Reading a nanobody interface, change by change

The target is methylated-DNA--[protein]-cysteine S-methyltransferase, a DNA repair protein, or possibly one domain of it. The site considered here combines a helical surface near the start of the chain with neighboring loops.

Target sequence: MTKKTEFEKAVLVATFKIPKGKVSTYKKIAEKIGRPRAYRAVGNALHKNPLAPVVPCHRVVKSDGGFGGERRGAESRRSLLEKEGIPTENGRVTISEDIVV

Starting nanobody: QVQLVESGGGMVQPGGSLRLSCAASGFTLSDNFLSWVRRAPGKGPEWVSTILDDDDFMSYADSVKGRFTISRDNAKNTLYLQMNSLKPEDTALYYCTAYVFYPDPGGDSSGLYWGQGTQVTVSS

This is the structural model for those sequences.
């Protein structure tokens, strides 16, 4: 009903559609939902994600391949992505057109 | 008030099939995340499947892909799980869950809701 609820839903919907073996970025999610400047708000909505890992917020990374949030959470998300076959190097996803959606 | 009521569980032999139903009230199935989650004896909850919005976007746990099909009937406000080629390891209490963004007017909150579960037992 509210703009906040619509924004949160849009973020979760876009994130849900990221396939296993792929990633997206906070910036790309913001662009996909029509709010291209709202990438920090995307991060906040995903931090609150009540449906992890069903809505796979671990598949959303920074544009440079880095992980947001606390170190323990970042390490956990990296481990999940590695199990899904996503290449990582020096604690970052190796960004390429092959894996970014 | 949001309610989810599961049915269709039972005892079945390995290789058999069951169809679970989840009757929803207090919200419309569309525009919400609808899921099946199961809890096997002595284990924590395991996500099974989720369906979103336009019926064509569905996701499944690796353990059930190709055997289980999630679906919904918006006219009946009911979620389904068709379970085929059942194995003993599918034995569990199966819950319907929903993340409800837009509950019906009447004071319910948006959020995560659970049914009480329906038992599926696969045994020879």
């Amino acid at each position: 009903m509210t703009k906040k609820t619509e924004f949160e839903k849009a973020v979760l919907v876009a994130t849900f559609k990221i396939p296993k073996g792929k990633v997206s970025t906070y910036k790309k999610i913001a662009e996909k939902i029509g709010r291209p400047r709202a990438y920090r708000a995307v991060g906040n909505a995903l931090h609150k994600n009540p449906l992890a890992p069903v809505v796979p917020c671990h598949r959303v990374v920074k544009s440079d391949g880095g992980f947001g949030g606390e170190r323990r959470g970042a390490e956990s998300r990296r481990s999940l992505l590695e199990k899904e076959g996503i290449p990582t190097e020096n604690g970052r996803v190796t960004i390429s057109e092959d894996i970014v959606v | 008030q949001v309610q989810l009521v599961e049915s269709g569980g039972g005892m079945v032999q390995p290789g058999g099939s069951l169809r679970l139903s989840c009757a929803a009230s207090g919200f419309t199935l569309s525009d919400n995340f609808l899921s099946w989650v199961r809890r096997a004896p002595g284990k924590g909850p395991e996500w099974v499947s989720t369906i979103l919005d336009d019926d064509d976007f569905m996701s499944y746990a690796d353990s059930v892909k190709g055997r289980f099909t999630i679906s919904r009937d918006n006219a009946k406000n009911t979620l389904y799980l068709q379970m085929n080629s059942l194995k003993p390891e599918d034995t569990a209490l199966y819950y319907c869950t929903a993340y409800v963004f837009y509950p019906d007017p009447g004071g319910d909150s948006s959020g995560l809701y659970w049914g009480q579960g329906t038992q599926v037992t696969v045994s020879s």

None of these binders has been made or assayed, so every structure and outcome is a prediction. Residues are numbered sequentially along each chain, not by an antibody scheme.

The target's helical residues L12, V13 and F16 form a hydrophobic patch with loop residues P50, L51, V54 and V55, while K9, K17 and K20 supply positive charge. The nanobody meets this site with its binding loops, CDR1, CDR2 and CDR3, and part of its framework. Each trial changes the incumbent, the best binder so far, and is compared with it.

Q: What does F101->H/L112->I, in CDR3, do to the starting design?

A: The variant ranks far lower. Originally, binder F101 rests against target T5, K9 and L12, and binder L112 grazes target L51. The variant cannot be placed reliably. A smaller, more polar ring may suit the surface around target L12 poorly, though the two changes are not separated.

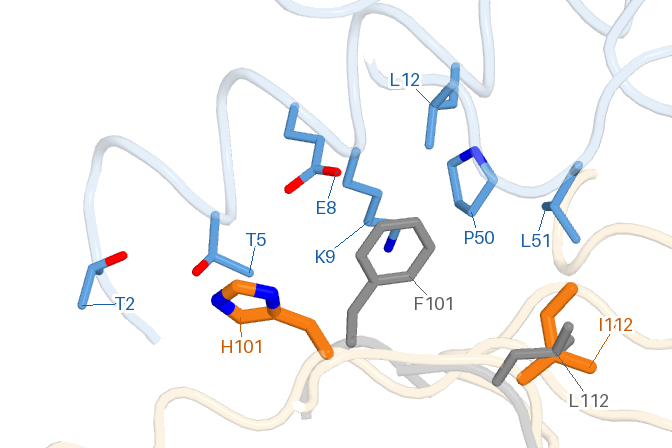
F101->H/L112->I is overlaid on the earlier pose near target T5, K9, L12 and L51, with old side chains gray, new ones orange and target residues blue. Here and below, any dashes link polar atoms that lie close in one sampled model; the text follows the consensus of the predictions, so the two can differ.

Q: How does Y102->F, which removes a hydroxyl from CDR3, compare?

A: It ranks about the same, and the starting design stays. Tyrosine lies against target M1, whereas phenylalanine only brushes it. Neither the hydroxyl nor the closer contact seems to contribute much here.

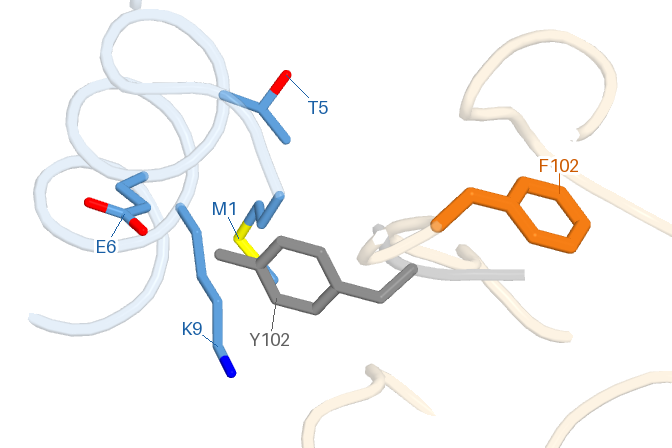
Y102->F is shown with target M1, T5, E6 and K9.

Q: What follows from L52->I/L112->H, in CDR2 and CDR3?

A: The modelled interface improves greatly, and both changes enter the incumbent. Isoleucine keeps leucine's contacts with target V13 and F16. Where binder L112 skimmed target L51, histidine settles against it and hydrogen-bonds to the backbone of target P50. That bond plausibly helps, although its effect is not isolated. The gain comes despite binder D53 losing its salt bridge to target K9.

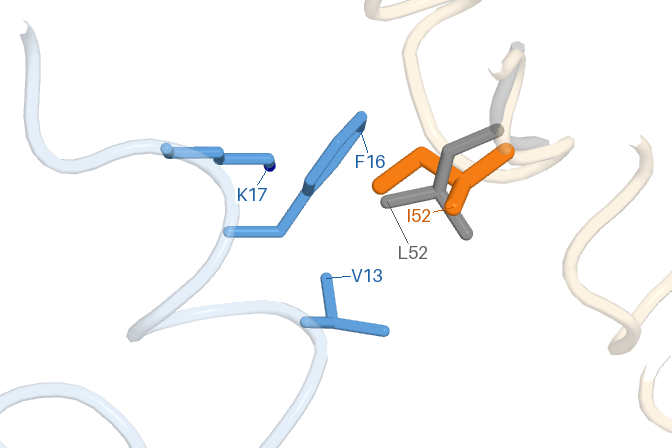
L52->I is shown beside target V13, F16 and K17.

Q: How does D54->Q, removing a negative charge from CDR2, fare?

A: The ranking is essentially unchanged, so the incumbent stays. Aspartate has only marginal contact with target V13, and glutamine has no lasting partner, which suggests a peripheral position.

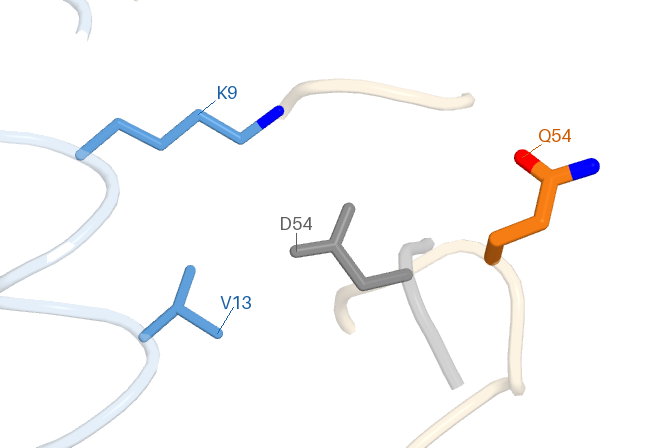
D54->Q is shown near target K9 and V13.

Q: What about D54->E/H112->L, which lengthens that acid and restores the CDR3 leucine?

A: This pair ranks worse. Glutamate loses aspartate's faint contact with target V13. Leucine cannot hydrogen-bond through its side chain to target P50 and scarcely reaches L51, although binder Y102 gains contact with target K9. Since position 54 tolerates glutamine, losing histidine is the likelier cause.

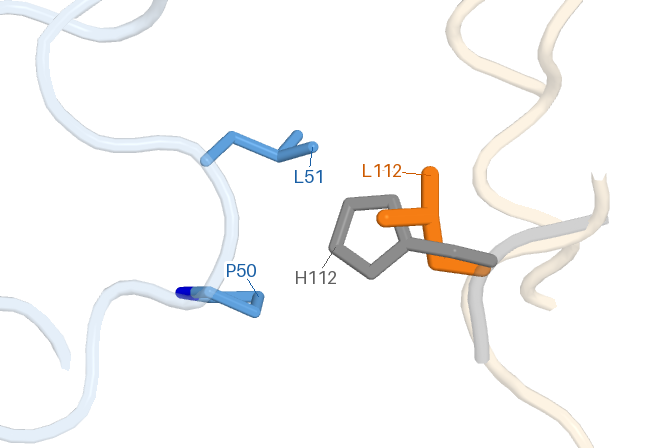
H112->L is shown with target P50 and L51.

Q: Where does I52->D/H112->M, in CDR2 and CDR3, rank?

A: Far lower, with no dependable binding arrangement. It removes both the isoleucine against target V13 and F16 and the histidine that engages target P50 and L51. Burying aspartate on a hydrophobic surface is usually costly, and methionine lacks histidine's hydrogen-bond donor, so either could be responsible.

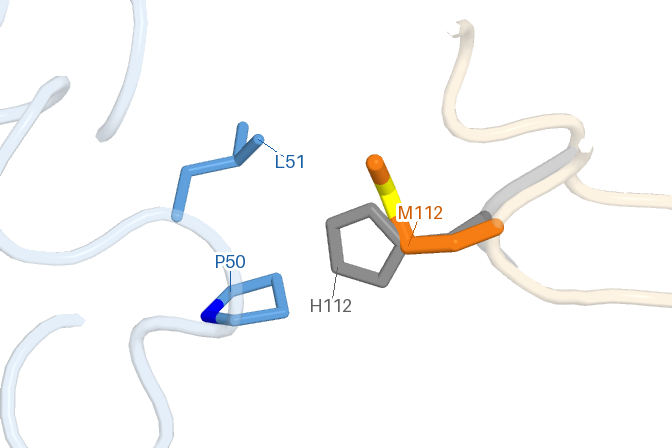
H112->M is overlaid on the earlier pose beside target P50 and L51.

Q: What happens with D55->Y/Y99->V, adding a ring to CDR2 and removing one from CDR3?

A: The modelled interface deteriorates. Binder D55 forms a salt bridge with target K17 in the incumbent, while tyrosine finds no stable partner. Binder Y99 covers target P50 and L51, but valine keeps only L51. The nanobody also shifts: its S35, V37 and W47 gain contacts, its D31 loses a salt bridge to target K9, and its F33 leaves target F16 and L51. The new framework contacts apparently do not compensate.

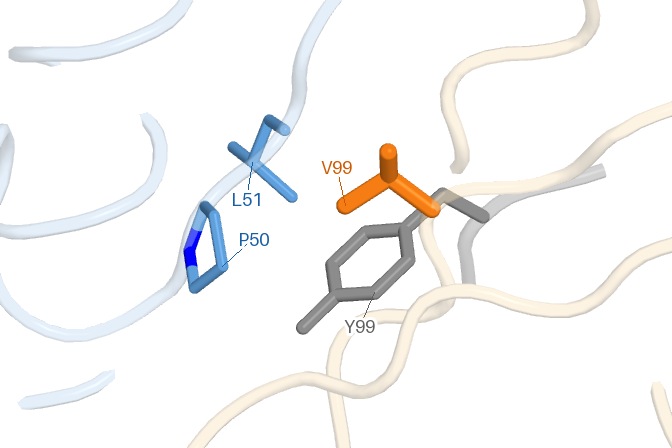
Y99->V is shown with target P50 and L51.

Q: What is the effect of F33->Y/M58->V, in CDR1 and CDR2?

A: The design ranks much worse, and its placement becomes uncertain. In the incumbent, binder F33 nestles among target L12, V13, F16, L51 and V55, while binder M58 makes no consistent contact. An added hydroxyl may fit poorly in that nonpolar setting, though valine could also disturb CDR2.

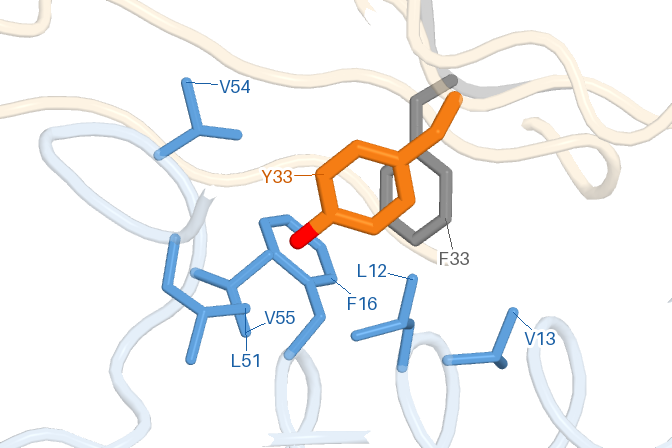
F33->Y is shown among target L12, V13, F16, L51, V54 and V55.

Q: How does the design respond to D31->G, which removes a CDR1 side chain?

A: It ranks higher and becomes the incumbent. Aspartate's salt bridge to target K9 gives way to a hydrogen bond from the glycine backbone to the same residue. Exposed salt bridges often contribute little because water competes for both charges, and glycine may let the loop adopt a more comfortable shape.

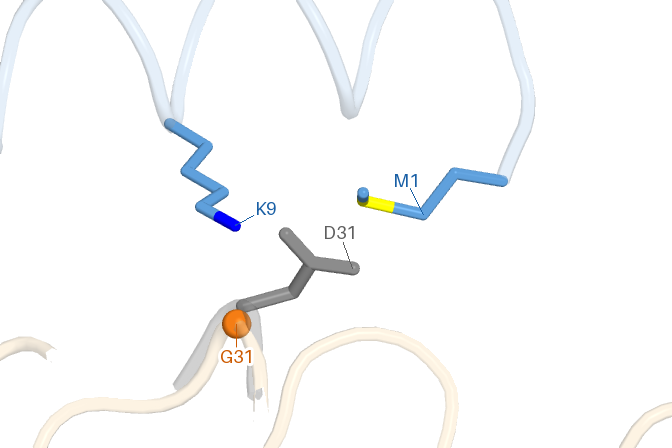
D31->G is shown near target M1 and K9.

Q: What does D55->I do on its own in CDR2?

A: It ranks lower. Isoleucine trades the salt bridge with target K17 for contact with target V13, and the binder moves. Its framework gains contacts with target P53 and V54, but binder F33, T50 and I52 lose target L51, V54 and F16, respectively. The salt bridge may help hold the nanobody in register.

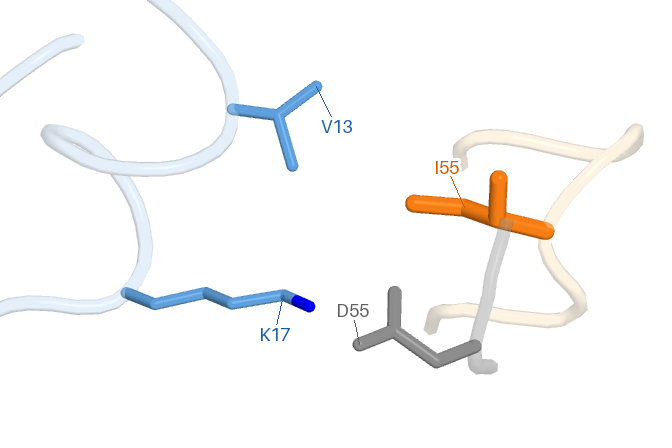
D55->I is shown with target V13 and K17.

Q: How do the CDR2 changes I52->V/S59->D compare?

A: They rank roughly level with the incumbent and are not kept. Valine still meets target V13 and F16, and aspartate lies against F16 as serine does. With those contacts preserved, a slightly smaller hydrophobic residue appears adequate at position 52.

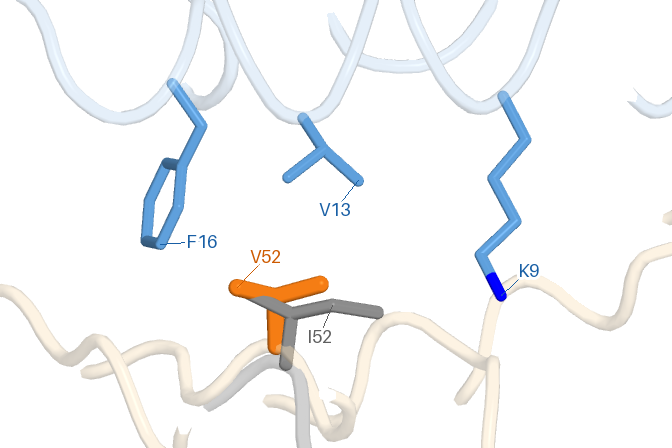
I52->V is shown beside target K9, V13 and F16.

Q: And I52->V/F57->Q, in the same loop?

A: The ranking hardly moves, leaving the incumbent in place. Valine keeps target F16 but this time loses V13. Glutamine lies along target F16 and K17 just as phenylalanine does, suggesting that position 57 does not strictly need a ring.

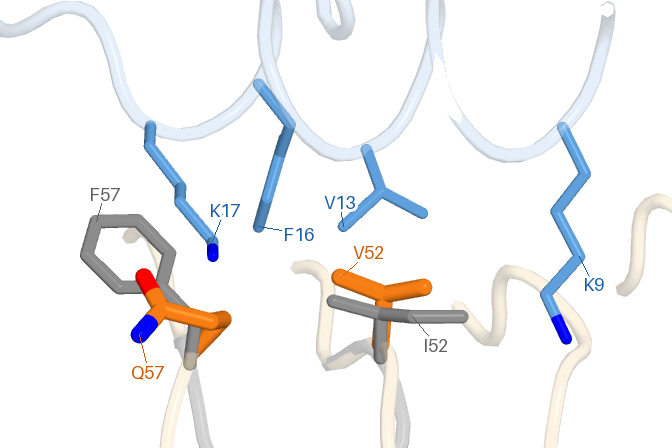
I52->V/F57->Q is shown with target K9, V13, F16 and K17.

Q: What comes of D53->W/Y102->N, enlarging a CDR2 residue and shrinking one in CDR3?

A: The variant ranks better, and both changes carry forward. Neither residue at position 53 holds a persistent target contact. Binder Y102 rests on target M1 and T2 and hydrogen-bonds to the T2 backbone, whereas asparagine only brushes M1, T2 and T5. Binder G31 also loses its hydrogen bond to target K9. These contacts do not explain the gain.

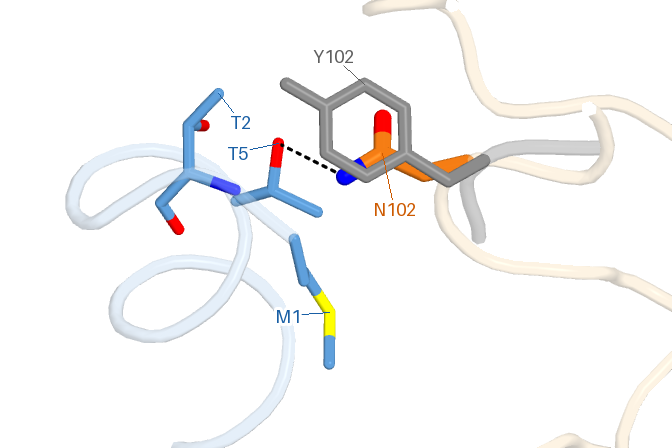
Y102->N is shown near target M1, T2 and T5.

Q: Where does F33->N/S59->I, in CDR1 and CDR2, leave the design?

A: It ranks far lower and has no reliable placement. Binder S59 touches target F16 in the incumbent, and isoleucine might crowd that spot. Small, polar asparagine also seems a poor substitute for a ring spanning the hydrophobic patch, but the pair does not isolate either effect.

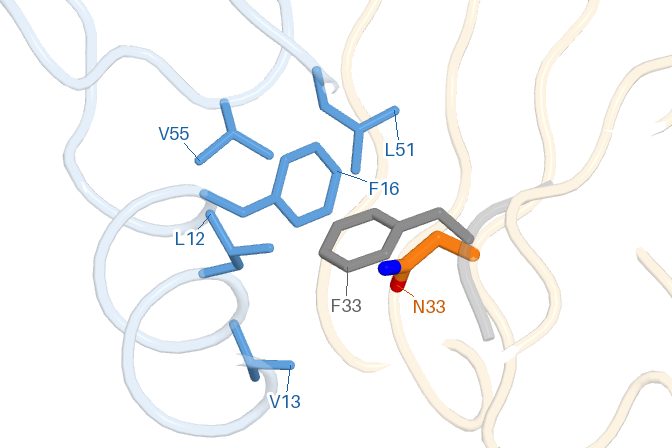
F33->N is overlaid on the earlier pose among target L12, V13, F16, L51 and V55.

Q: How does the CDR2 change D55->L fare?

A: The modelled interface deteriorates sharply. Leucine resembles aspartate in shape but cannot form its salt bridge with target K17, and only grazes V13 and K17. Binder Y99 gains a hydrogen bond to target E8, and binder F101 also reaches E8, without rescuing the design. Together with the tyrosine and isoleucine variants, this points to a role for the negative charge.

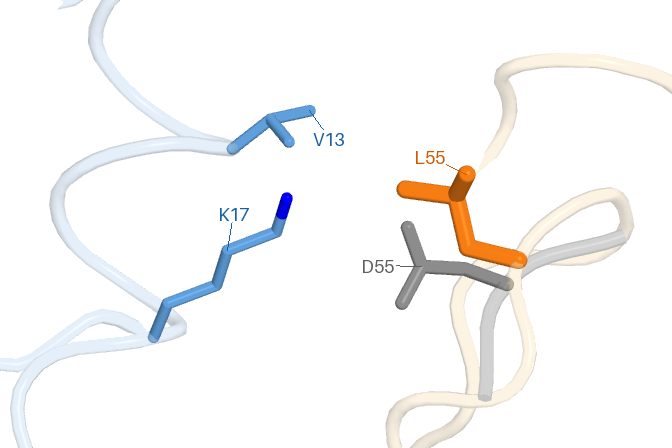
D55->L is shown beside target V13 and K17.

Q: What results from F57->Y/N102->Y, placing tyrosines in CDR2 and CDR3?

A: The pair ranks worse. Binder Y57 retains phenylalanine's contacts with target F16 and K17. Binder Y102 lightly touches target T5, losing asparagine's faint contacts with M1 and T2. Such small differences leave the cause unclear.

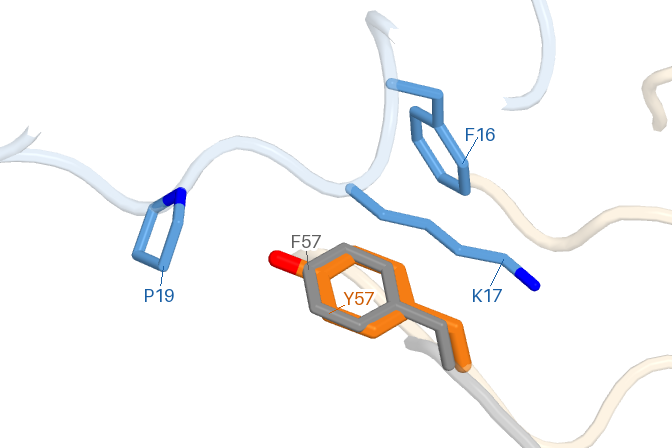
F57->Y is shown with target F16, K17 and P19.

Q: What about S30->T/F57->I, putting beta-branched side chains into CDR1 and CDR2?

A: This variant ranks much lower. Threonine loses serine's slight contact with target K9, while isoleucine still meets target F16 and K17. Branching next to the backbone might strain either loop, but the contacts do not account for so large a drop.

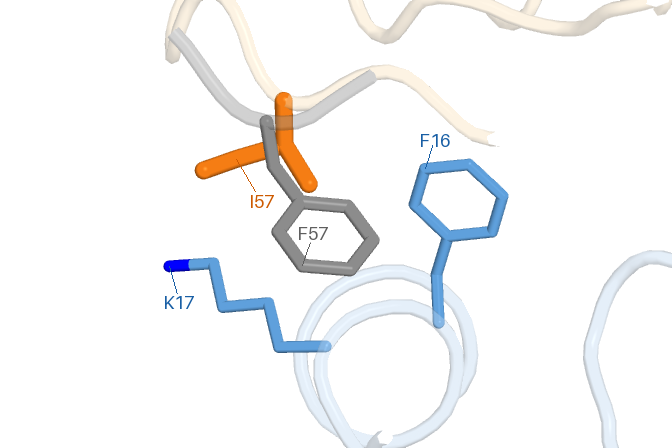
F57->I is shown against target F16 and K17.

Q: How does G31->Y, adding a ring to CDR1, compare?

A: It ranks lower. Glycine only skims target K9 in the incumbent, whereas tyrosine lies against it and makes a backbone hydrogen bond to it. Added contact is therefore no guarantee of a higher rank. Glycine outranks both aspartate and tyrosine here, perhaps because of its backbone freedom.

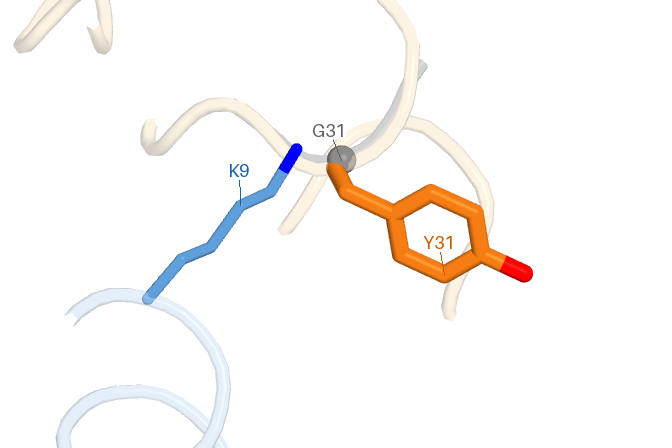
G31->Y is shown beside target K9.

Q: What does F101->L, exchanging a CDR3 ring for an aliphatic chain, do?

A: The design ranks far worse. Phenylalanine spans target M1, T5, K9 and L12, but leucine retains only K9. Hydrophobicity alone seems insufficient, and the ring's breadth and reach probably matter too.

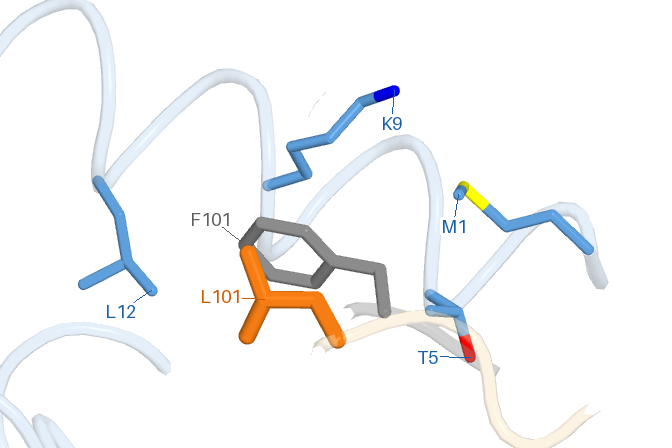
F101->L is shown with target M1, T5, K9 and L12.

The best design overall carries D31->G/L52->I/D53->W/Y102->N/L112->H. It ranks far higher than the start, and its interface is predicted with confidence.

Final nanobody: QVQLVESGGGMVQPGGSLRLSCAASGFTLSGNFLSWVRRAPGKGPEWVSTIIWDDDFMSYADSVKGRFTISRDNAKNTLYLQMNSLKPEDTALYYCTAYVFNPDPGGDSSGHYWGQGTQVTVSS

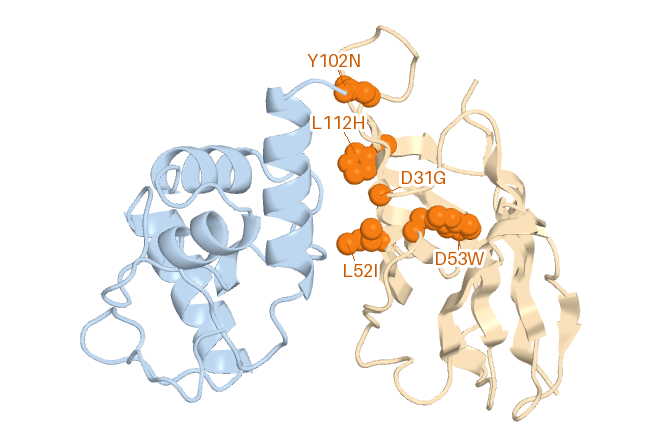
The final complex shows the target in pale blue and the binder in pale orange, with side chains that differ from the start as orange spheres.

The predictions favor a binder that covers the hydrophobic patch with well-fitted nonpolar side chains. That means phenylalanine at binder position 33 in the middle, phenylalanine at 101 along target T5, K9 and L12, and an aliphatic residue such as isoleucine or valine at 52. Binder W47, T50, F57 and S59 extend the coverage around target F16 and V54, with glutamine apparently tolerated at 57 and aspartate at 59. At target P50 and L51, the favored arrangement pairs binder Y99 with a hydrogen-bonding H112.

Around that patch, the preferred design has binder D55 facing target K17 and binder D62 facing target K20, although D62 is never varied. Target K9 appears to need no acidic partner, and glycine is preferred at binder position 31. Binder W53 and N102 are favored together for no evident structural reason. The predictions argue against hydrophobic replacements at 55, leucine at 101 and tyrosine at 31 and, on the less certain evidence of paired changes, against added polarity at 33, 52 or 101.